Mutating a nanobody against a Fels-1 prophage protein

The target is a Fels-1 prophage protein: MSTELKQKLIALLEEQFIRSDDKVTFDYVMQRKIKSLGYHLQRNFAISLSGRRRGFIDCLVTTPDGQRCAIEVDKKSPRKRSLMKLADLPADMSGFVLLRDGKHPLRYVENGVDVIRATKFKQ

The starting nanobody, numbered sequentially and not by an antibody scheme: QLQLVESGGGLVQAGGSLRLSCTASGSTFLMGWFRQGPGKEREFVASIFVDTGAKYYVDSVKGRFTISRDNAKNTLYLQMNSLKSEDTAVYYCAALLEDSALPRMHWGKGTRVTVSS

Predicted starting complex, target first:
């Protein structure tokens, strides 16, 4: 269930066409794409991590039928903190890192976390 | 612990109406209805996000079913009009808690709806 939502979001966001690496513009376009599917989006969502620590997830997507996926939005490479938070998610919540720039592969895995690079601009 | 208590199910003739209710004992973020018909898997029917009031429906019930919520009573409703035999199912109230560190769906025990020809 949560894997299906994650795969759908990855497909949607890999083809995000953004002319600028400006984070405000990227976040606006990303949010519009996600909301067009009828999904709910929360920003800076507080989540409990192991060892009684707390973290904030950049974006948490919830479907009308209650599936959830966490997205950490990073620039050119995954932040260490993003990878740690996503590796420590509850078992019924999926997650991935979305890179808005850089030269990493379009899809790869780092420290057990899926990393996806958005397509900035097509010719 | 969140508790969800459904009511309002029953036997009704095709073309008729029923109103289901679900009272929640705690703060919720998302509330909705699912149903399980004979020999079928549980399926989504309708939901409402508590913070925005946004409502969603499966295509087969659009125009016939209306989801609503009374915030003061912490009660979710499903108004079911123009009922058809294929609407026969056990209807389950479902919710996600607002402050859950373990964001799992909570389920009621269900209420039976039977639509006869």
């Amino acid at each position: 269930m949560s894997t299906e939502l994650k795969q759908k979001l990855i497909a949607l966001l890999e083809e995000q066409f953004i002319r600028s690496d400006d984070k405000v513009t990227f976040d606006y376009v990303m949010q519009r794409k996600i909301k067009s599917l009828g999904y709910h989006l929360q920003r800076n969502f507080a989540i409990s991590l192991s060892g009684r620590r707390r973290g904030f997830i950049d974006c948490l997507v919830t479907t009308p039928d209650g599936q959830r996926c966490a997205i950490e939005v990073d620039k050119k490479s995954p932040r260490k903190r993003s990878l740690m938070k996503l590796a420590d998610l509850p078992a019924d919540m999926s997650g991935f890192v979305l890179l808005r720039d850089g030269k990493h592969p379009l899809r790869y895995v780092e420290n057990g976390v899926d990393v996806i690079r958005a397509t900035k601009f097509k010719q | 612990q969140l508790q969800l208590v459904e009511s309002g199910g029953g036997l009704v003739q095709a073309g008729g109406s029923l109103r289901l209710s679900c009272t929640a004992s705690g703060s919720t973020f998302l509330m909705g209805w699912f149903r399980q018909g004979p020999g079928k898997e549980r399926e989504f029917v309708a939901s409402i996000f508590v913070d925005t009031g946004a409502k969603y429906y499966v295509d087969s019930v659009k125009g016939r079913f209306t989801i609503s919520r009374d915030n003061a009573k912490n009660t979710l409703y499903l108004q079911m009009n123009s009922l058809k035999s294929e609407d026969t199912a056990v209807y389950y109230c479902a919710a996600l808690l607002e402050d859950s560190a373990l964001p799992r769906m909570h389920w009621g025990k269900g209420t039976r709806v039977t639509v006869s020809s």

All structures and binding changes here are computed predictions, and none is confirmed by measurement.

The first step makes one change to the binder, Y56V, just past CDR2. The tyrosine lies against target loop residues G38 and P64 and hydrogen bonds to the G38 backbone. The predicted outcome for binding is a steep decline, and the starting design remains the baseline. The variant has no reliable pose to inspect, but valine lacks the hydroxyl and is probably too short to span the two loops.

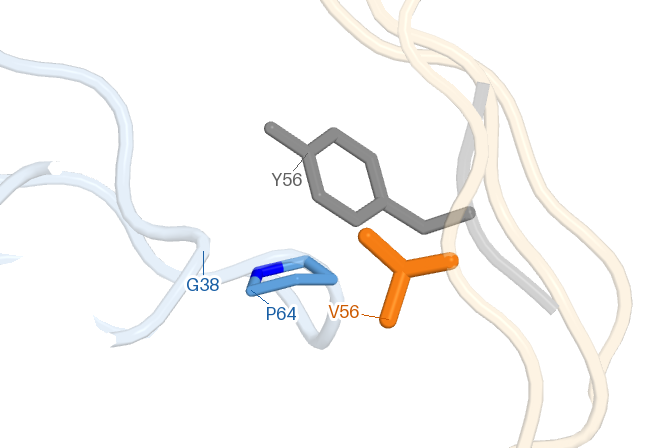
Y56V beside target G38 and P64, with the old side chain gray, the new one orange and target residues blue. In every panel, a dashed line is a polar contact in that particular model; some don't hold up in repeat predictions, and the text doesn't count them.

Next is A101Y in CDR3, where the alanine only grazes target S48 and P90. The binder with A101Y is predicted to roughly match the baseline, so the mutation is not kept. The tyrosine reaches target I47, S48 and R54 and hydrogen bonds to R54. These added contacts bring no clear benefit, perhaps because ordering and desolvating the larger side chain has a cost.

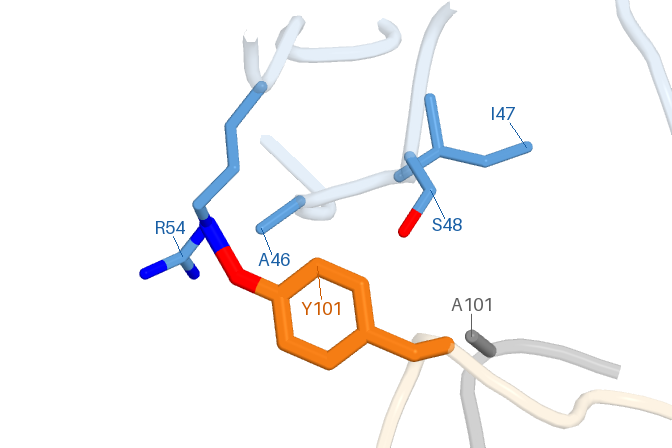
A101Y with target A46, I47, S48 and R54.

L96G and A101S come together in CDR3. L96 rests on target G66 and R68, while A101 brushes S48 and P90. The pair is predicted to destabilize the complex severely and is dropped. No dependable pose emerges. Glycine removes a packing side chain and loosens the loop, which is a plausible cause, though the serine's share cannot be separated.

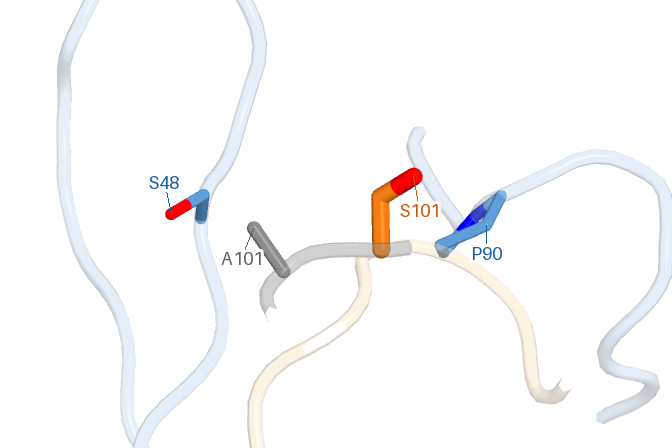
A101S laid onto the baseline pose, near target S48 and P90.

In CDR1, F29N is paired with L30F. F29 covers target strand residues H40, Q42 and T62, and L30 lightly touches T62, T63, P64 and G66. Versus the baseline, the pair is expected to bind far worse, and neither mutation stays. The binder cannot be placed with confidence. Asparagine may be too polar to replace the ring, or phenylalanine may crowd position 30.

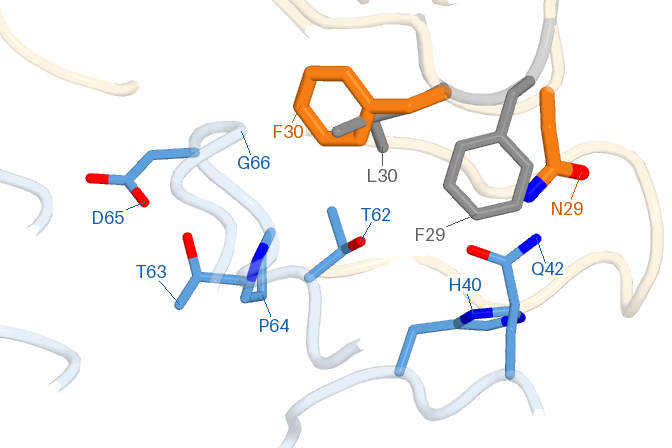
F29N and L30F laid onto the baseline pose, with target H40, Q42 and T62 through G66.

F29L alone replaces the same ring over target H40, Q42 and T62. This variant should bind about as well as the baseline, by prediction, and is not adopted. Leucine only skims those residues and R68, which suggests that a smaller hydrophobic side chain can stand in for the aromatic one.

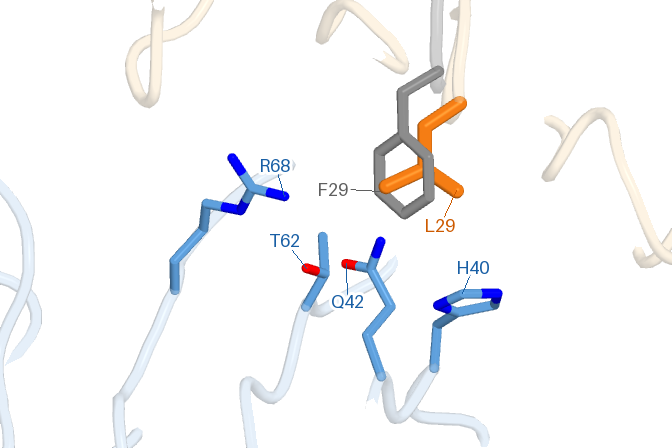
F29L with target H40, Q42, T62 and R68.

Two changes are then made to CDR3: L96R and P103T. L96 contacts target G66 and R68, and P103 sits against R68, P90 and M93. The computed outcome for binding is essentially no change, so the baseline stands. R96 hydrogen bonds to the target's G66 backbone and leans on R68, bringing two positive charges close. T103 trades the proline's packing for a hydrogen bond from its backbone to R68. The new bonds may offset the repulsion and lost packing.

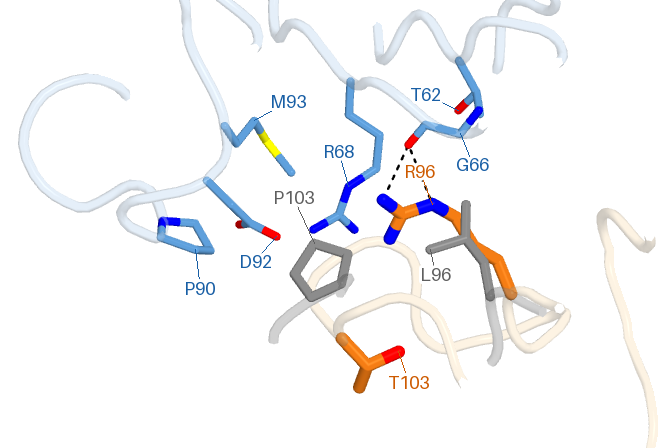
L96R and P103T among target T62, G66, R68, P90, D92 and M93.

The next step combines L96H with A101Y, replacing the leucine on target G66 and R68 and the alanine near S48 and P90. This binder is predicted to outbind the baseline, and both mutations carry forward. H96 keeps the leucine's packing and adds hydrogen bonds to the G66 backbone and to R68. Y101 lies along target A46, I47, S48 and R54, bonds to R54, and pairs backbone to backbone with S48. Binder P103 also gains contact with target F45 and I47, and binder M105 with G66.

Since A101Y alone makes little difference, the histidine appears to matter, either by itself or together with the tyrosine. Being mostly neutral, it can plausibly hydrogen bond beside R68 without the repulsion that arginine brings.

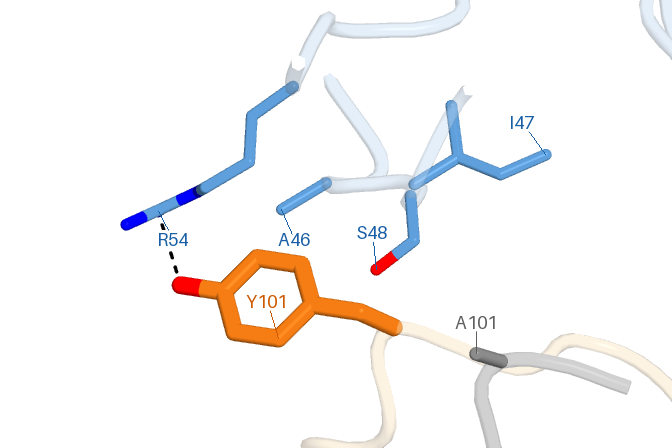
A101Y in the double mutant, with target A46, I47, S48 and R54.

On this baseline come H96Y and P103T. H96 packs and bonds with target G66 and R68, while P103 touches F45, I47 and M93 and bonds through its backbone to R68. The modelled outcome is a less stable complex, and the pair is discarded. Y96 contacts T62, G66 and R68 and retains the G66 bond, but not the one to R68. T103 keeps only its backbone bond. Binder F29 gains contact with R68, but Y101 loses its backbone pairing with target S48, and M105 leaves G66. Either mutation could be unseating CDR3.

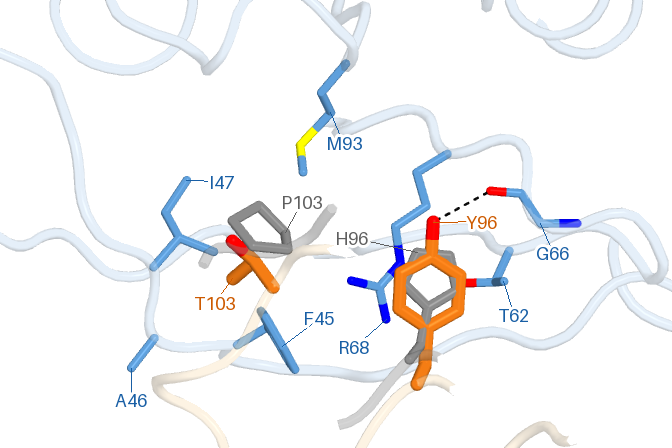
H96Y and P103T with target F45, A46, I47, T62, G66, R68 and M93.

F29L returns, now alongside H96 and Y101, with the phenylalanine again on target H40, Q42 and T62. Versus the baseline, it is predicted to bind better, and it is kept. Leucine packs only against H40, and binder Y101 loses its bond to target R54, so the contacts do not explain the gain. Still, a mutation that is neutral in one background can help in another.

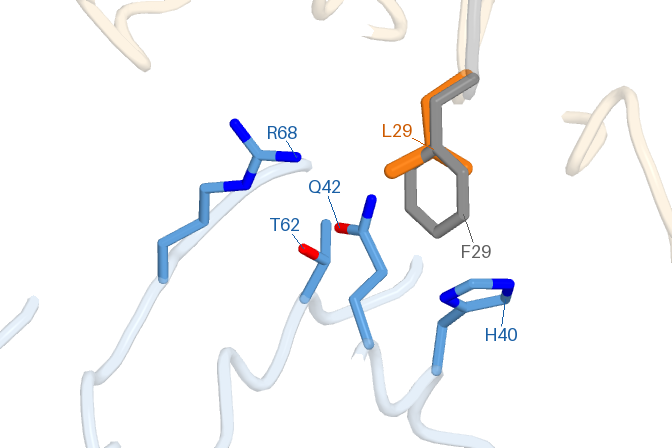
F29L in the H96 and Y101 background, with target H40, Q42, T62 and R68.

L97P and M105L alter opposite ends of CDR3. L97 has only a glancing contact with target R68, and M105 rests on G66. The variant is expected to bind more tightly than the baseline and takes its place. P97 makes no lasting target contact, and L105 stays on G66. Elsewhere, binder L29 picks up target T62, the S100 backbone bonds to target R68, and Y101 reaches target F45. The H96 bond to R68 goes, as do the contacts of Y101 with A46 and P103 with I47. Proline may stiffen the loop in a favorable shape, although neither mutation is tested alone.

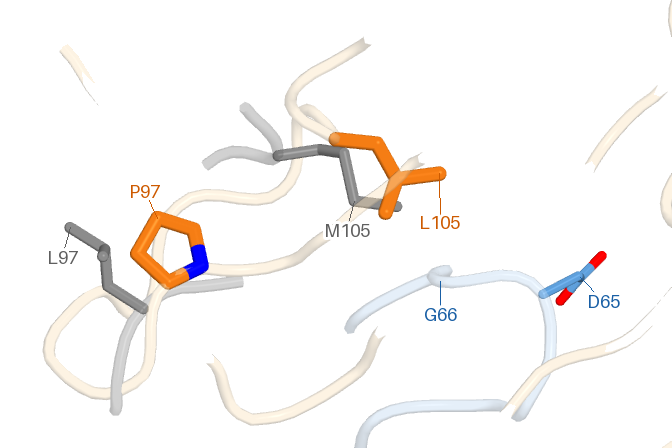
L97P and M105L with target D65 and G66.

A single change follows, H96T. At this point the histidine lies against target G66 and R68 and bonds to the G66 backbone. The predicted outcome for binding is a large decline, so H96 stays. There is no trustworthy pose, but the short, branched threonine probably cannot reach that backbone or fill the space that leucine and histidine occupy.

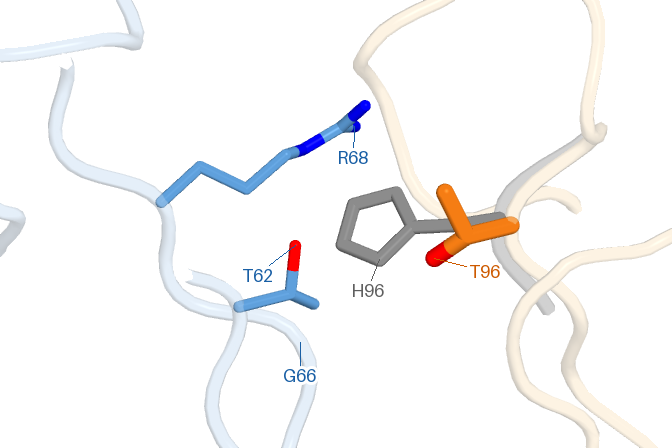
H96T with target T62, G66 and R68.

F49Q in CDR2 is combined with L102Y in CDR3. F49 spreads over target H40, T62, T63 and P64, while L102 bonds to R68 through its backbone. This binder is predicted to underperform the baseline by a wide margin and is set aside. Its placement is uncertain. Glutamine would give up a broad nonpolar surface, though the tyrosine could also disturb CDR3.

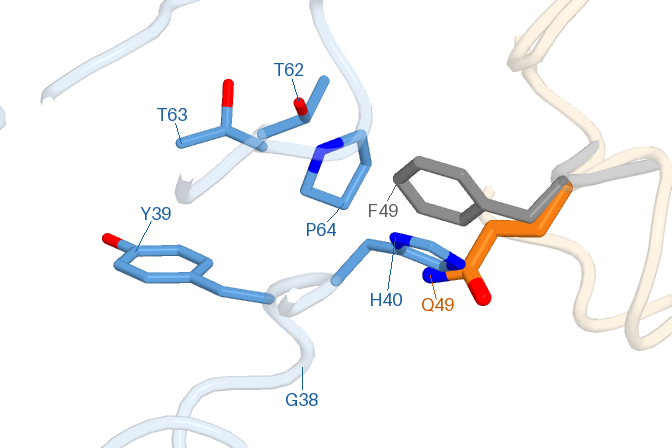
F49Q laid onto the baseline pose, with target G38, Y39, H40, T62, T63 and P64.

Next are L29T and S47W. L29 now touches target H40, Q42 and T62, and binder S47, just before CDR2, hydrogen bonds to the target's P64 backbone. The computed outcome is a strongly destabilized complex, and the baseline is retained. Without a settled pose the cause is a guess: tryptophan may not fit where serine approaches the target so closely, and threonine offers less hydrophobic surface than leucine.

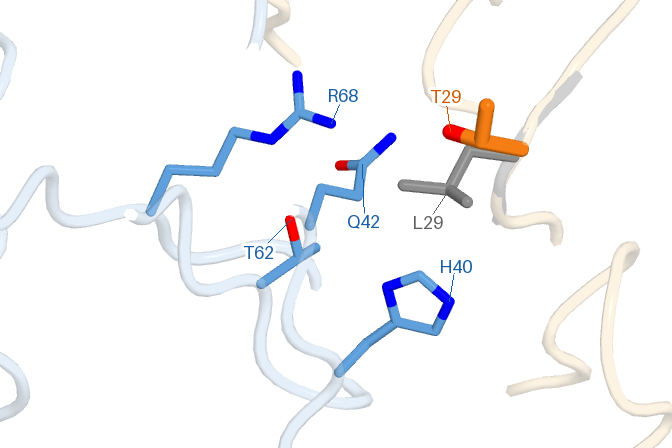
L29T laid onto the baseline pose, with target H40, Q42, T62 and R68.

Y56L arrives with S100G. Y56 still bridges target G38 and P64 and bonds to the G38 backbone, while the S100 backbone bonds to R68. Versus the baseline, predicted binding is much worse, and both are dropped. No clear binding mode remains. Leucine, like valine earlier, lacks the ring and hydroxyl, but glycine may also contribute by making CDR3 more flexible.

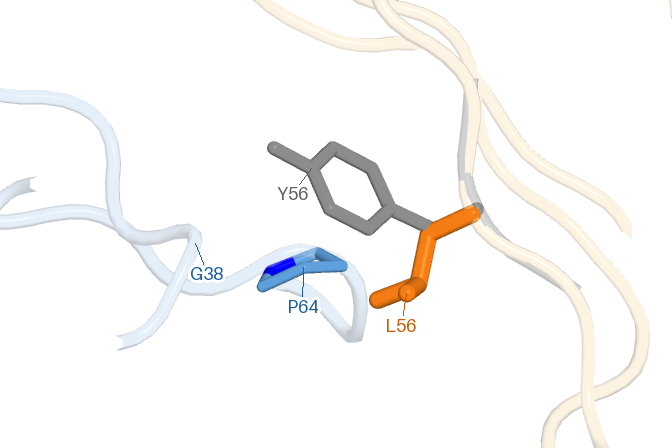
Y56L laid onto the baseline pose, beside target G38 and P64.

T52Y and S100W place aromatics in CDR2 and CDR3. T52 scarcely meets target H40, and S100 holds R68 through its backbone. The variant is expected to bind far less tightly than the baseline and is not kept. Its contacts cannot be read reliably. Either large ring might clash with the target or distort its own loop.

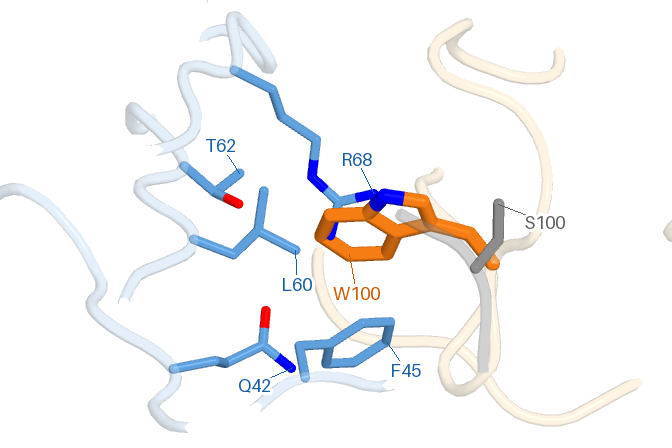
S100W laid onto the baseline pose, with target Q42, F45, L60, T62 and R68.

Another pair of changes is made to the binder, L29H and L105N. L29 sits on target H40, Q42 and T62, and L105 on G66. The predicted outcome for binding is a sharp decline, so both leucines stay. No convincing pose is found. Both mutations put polar groups at packing positions, where burial is likely costly, and either could be responsible.

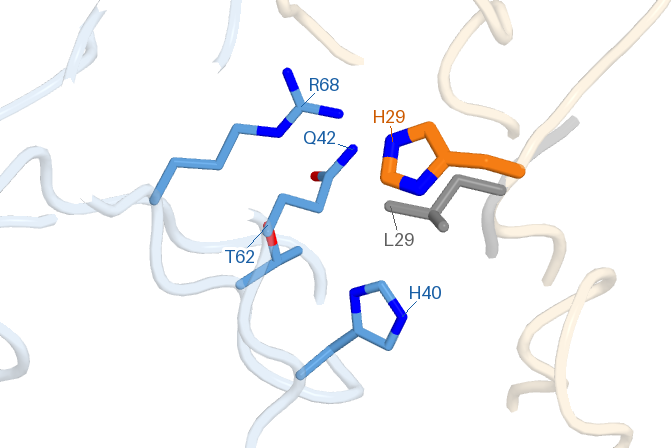
L29H with target H40, Q42, T62 and R68.

The best design overall carries F29L, L96H, L97P, A101Y and M105L. It has a confidently modelled interface and is predicted to bind far better than the start. Its sequence is: QLQLVESGGGLVQAGGSLRLSCTASGSTLLMGWFRQGPGKEREFVASIFVDTGAKYYVDSVKGRFTISRDNAKNTLYLQMNSLKSEDTAVYYCAAHPEDSYLPRLHWGKGTRVTVSS

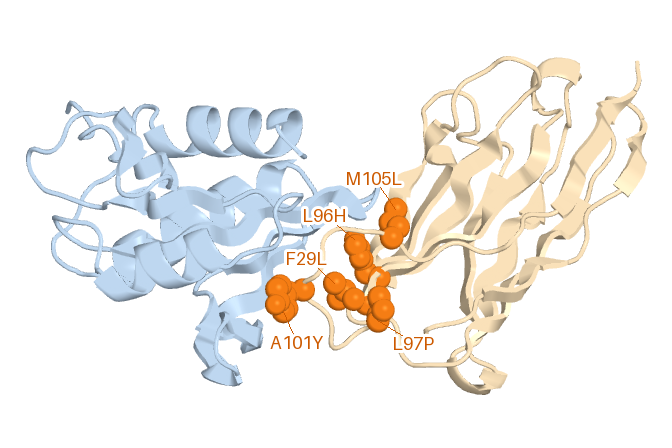
The whole final complex, with the target pale blue, the binder pale orange and side chains that differ from the start as orange spheres.

The predictions favor a binder that covers the target's H40 and T62 strands and the adjoining P64 loop with hydrophobic side chains, while hydrogen bonding to exposed backbone. On the binder, that means leucine at 29, phenylalanine at 49, serine at 47 for the P64 backbone, and tyrosine at 56 for the G38 backbone. Binder F34 and F44 on target D65, D51 on target H40, and an R104 salt bridge to target D92 also appear in the final model, though none is varied.

In CDR3, the predictions favor histidine at 96 against target G66 and R68, together with tyrosine at 101, which ends up against target F45, I47, L89 and M93 and bonds to the S48 backbone. They favor P97 and L105 as a pair, with P103 on target D92 and M93, in a loop that offers the backbone of residues 100 and 102 to R68.

The clearest things to avoid are short side chains at 56 and 96, where single mutations cause large predicted losses. Polar residues at 29, 49 or 105, bulky aromatics at 30, 47, 52, 100 or 102, and glycine at 100 also look risky, but that evidence comes only from paired mutations.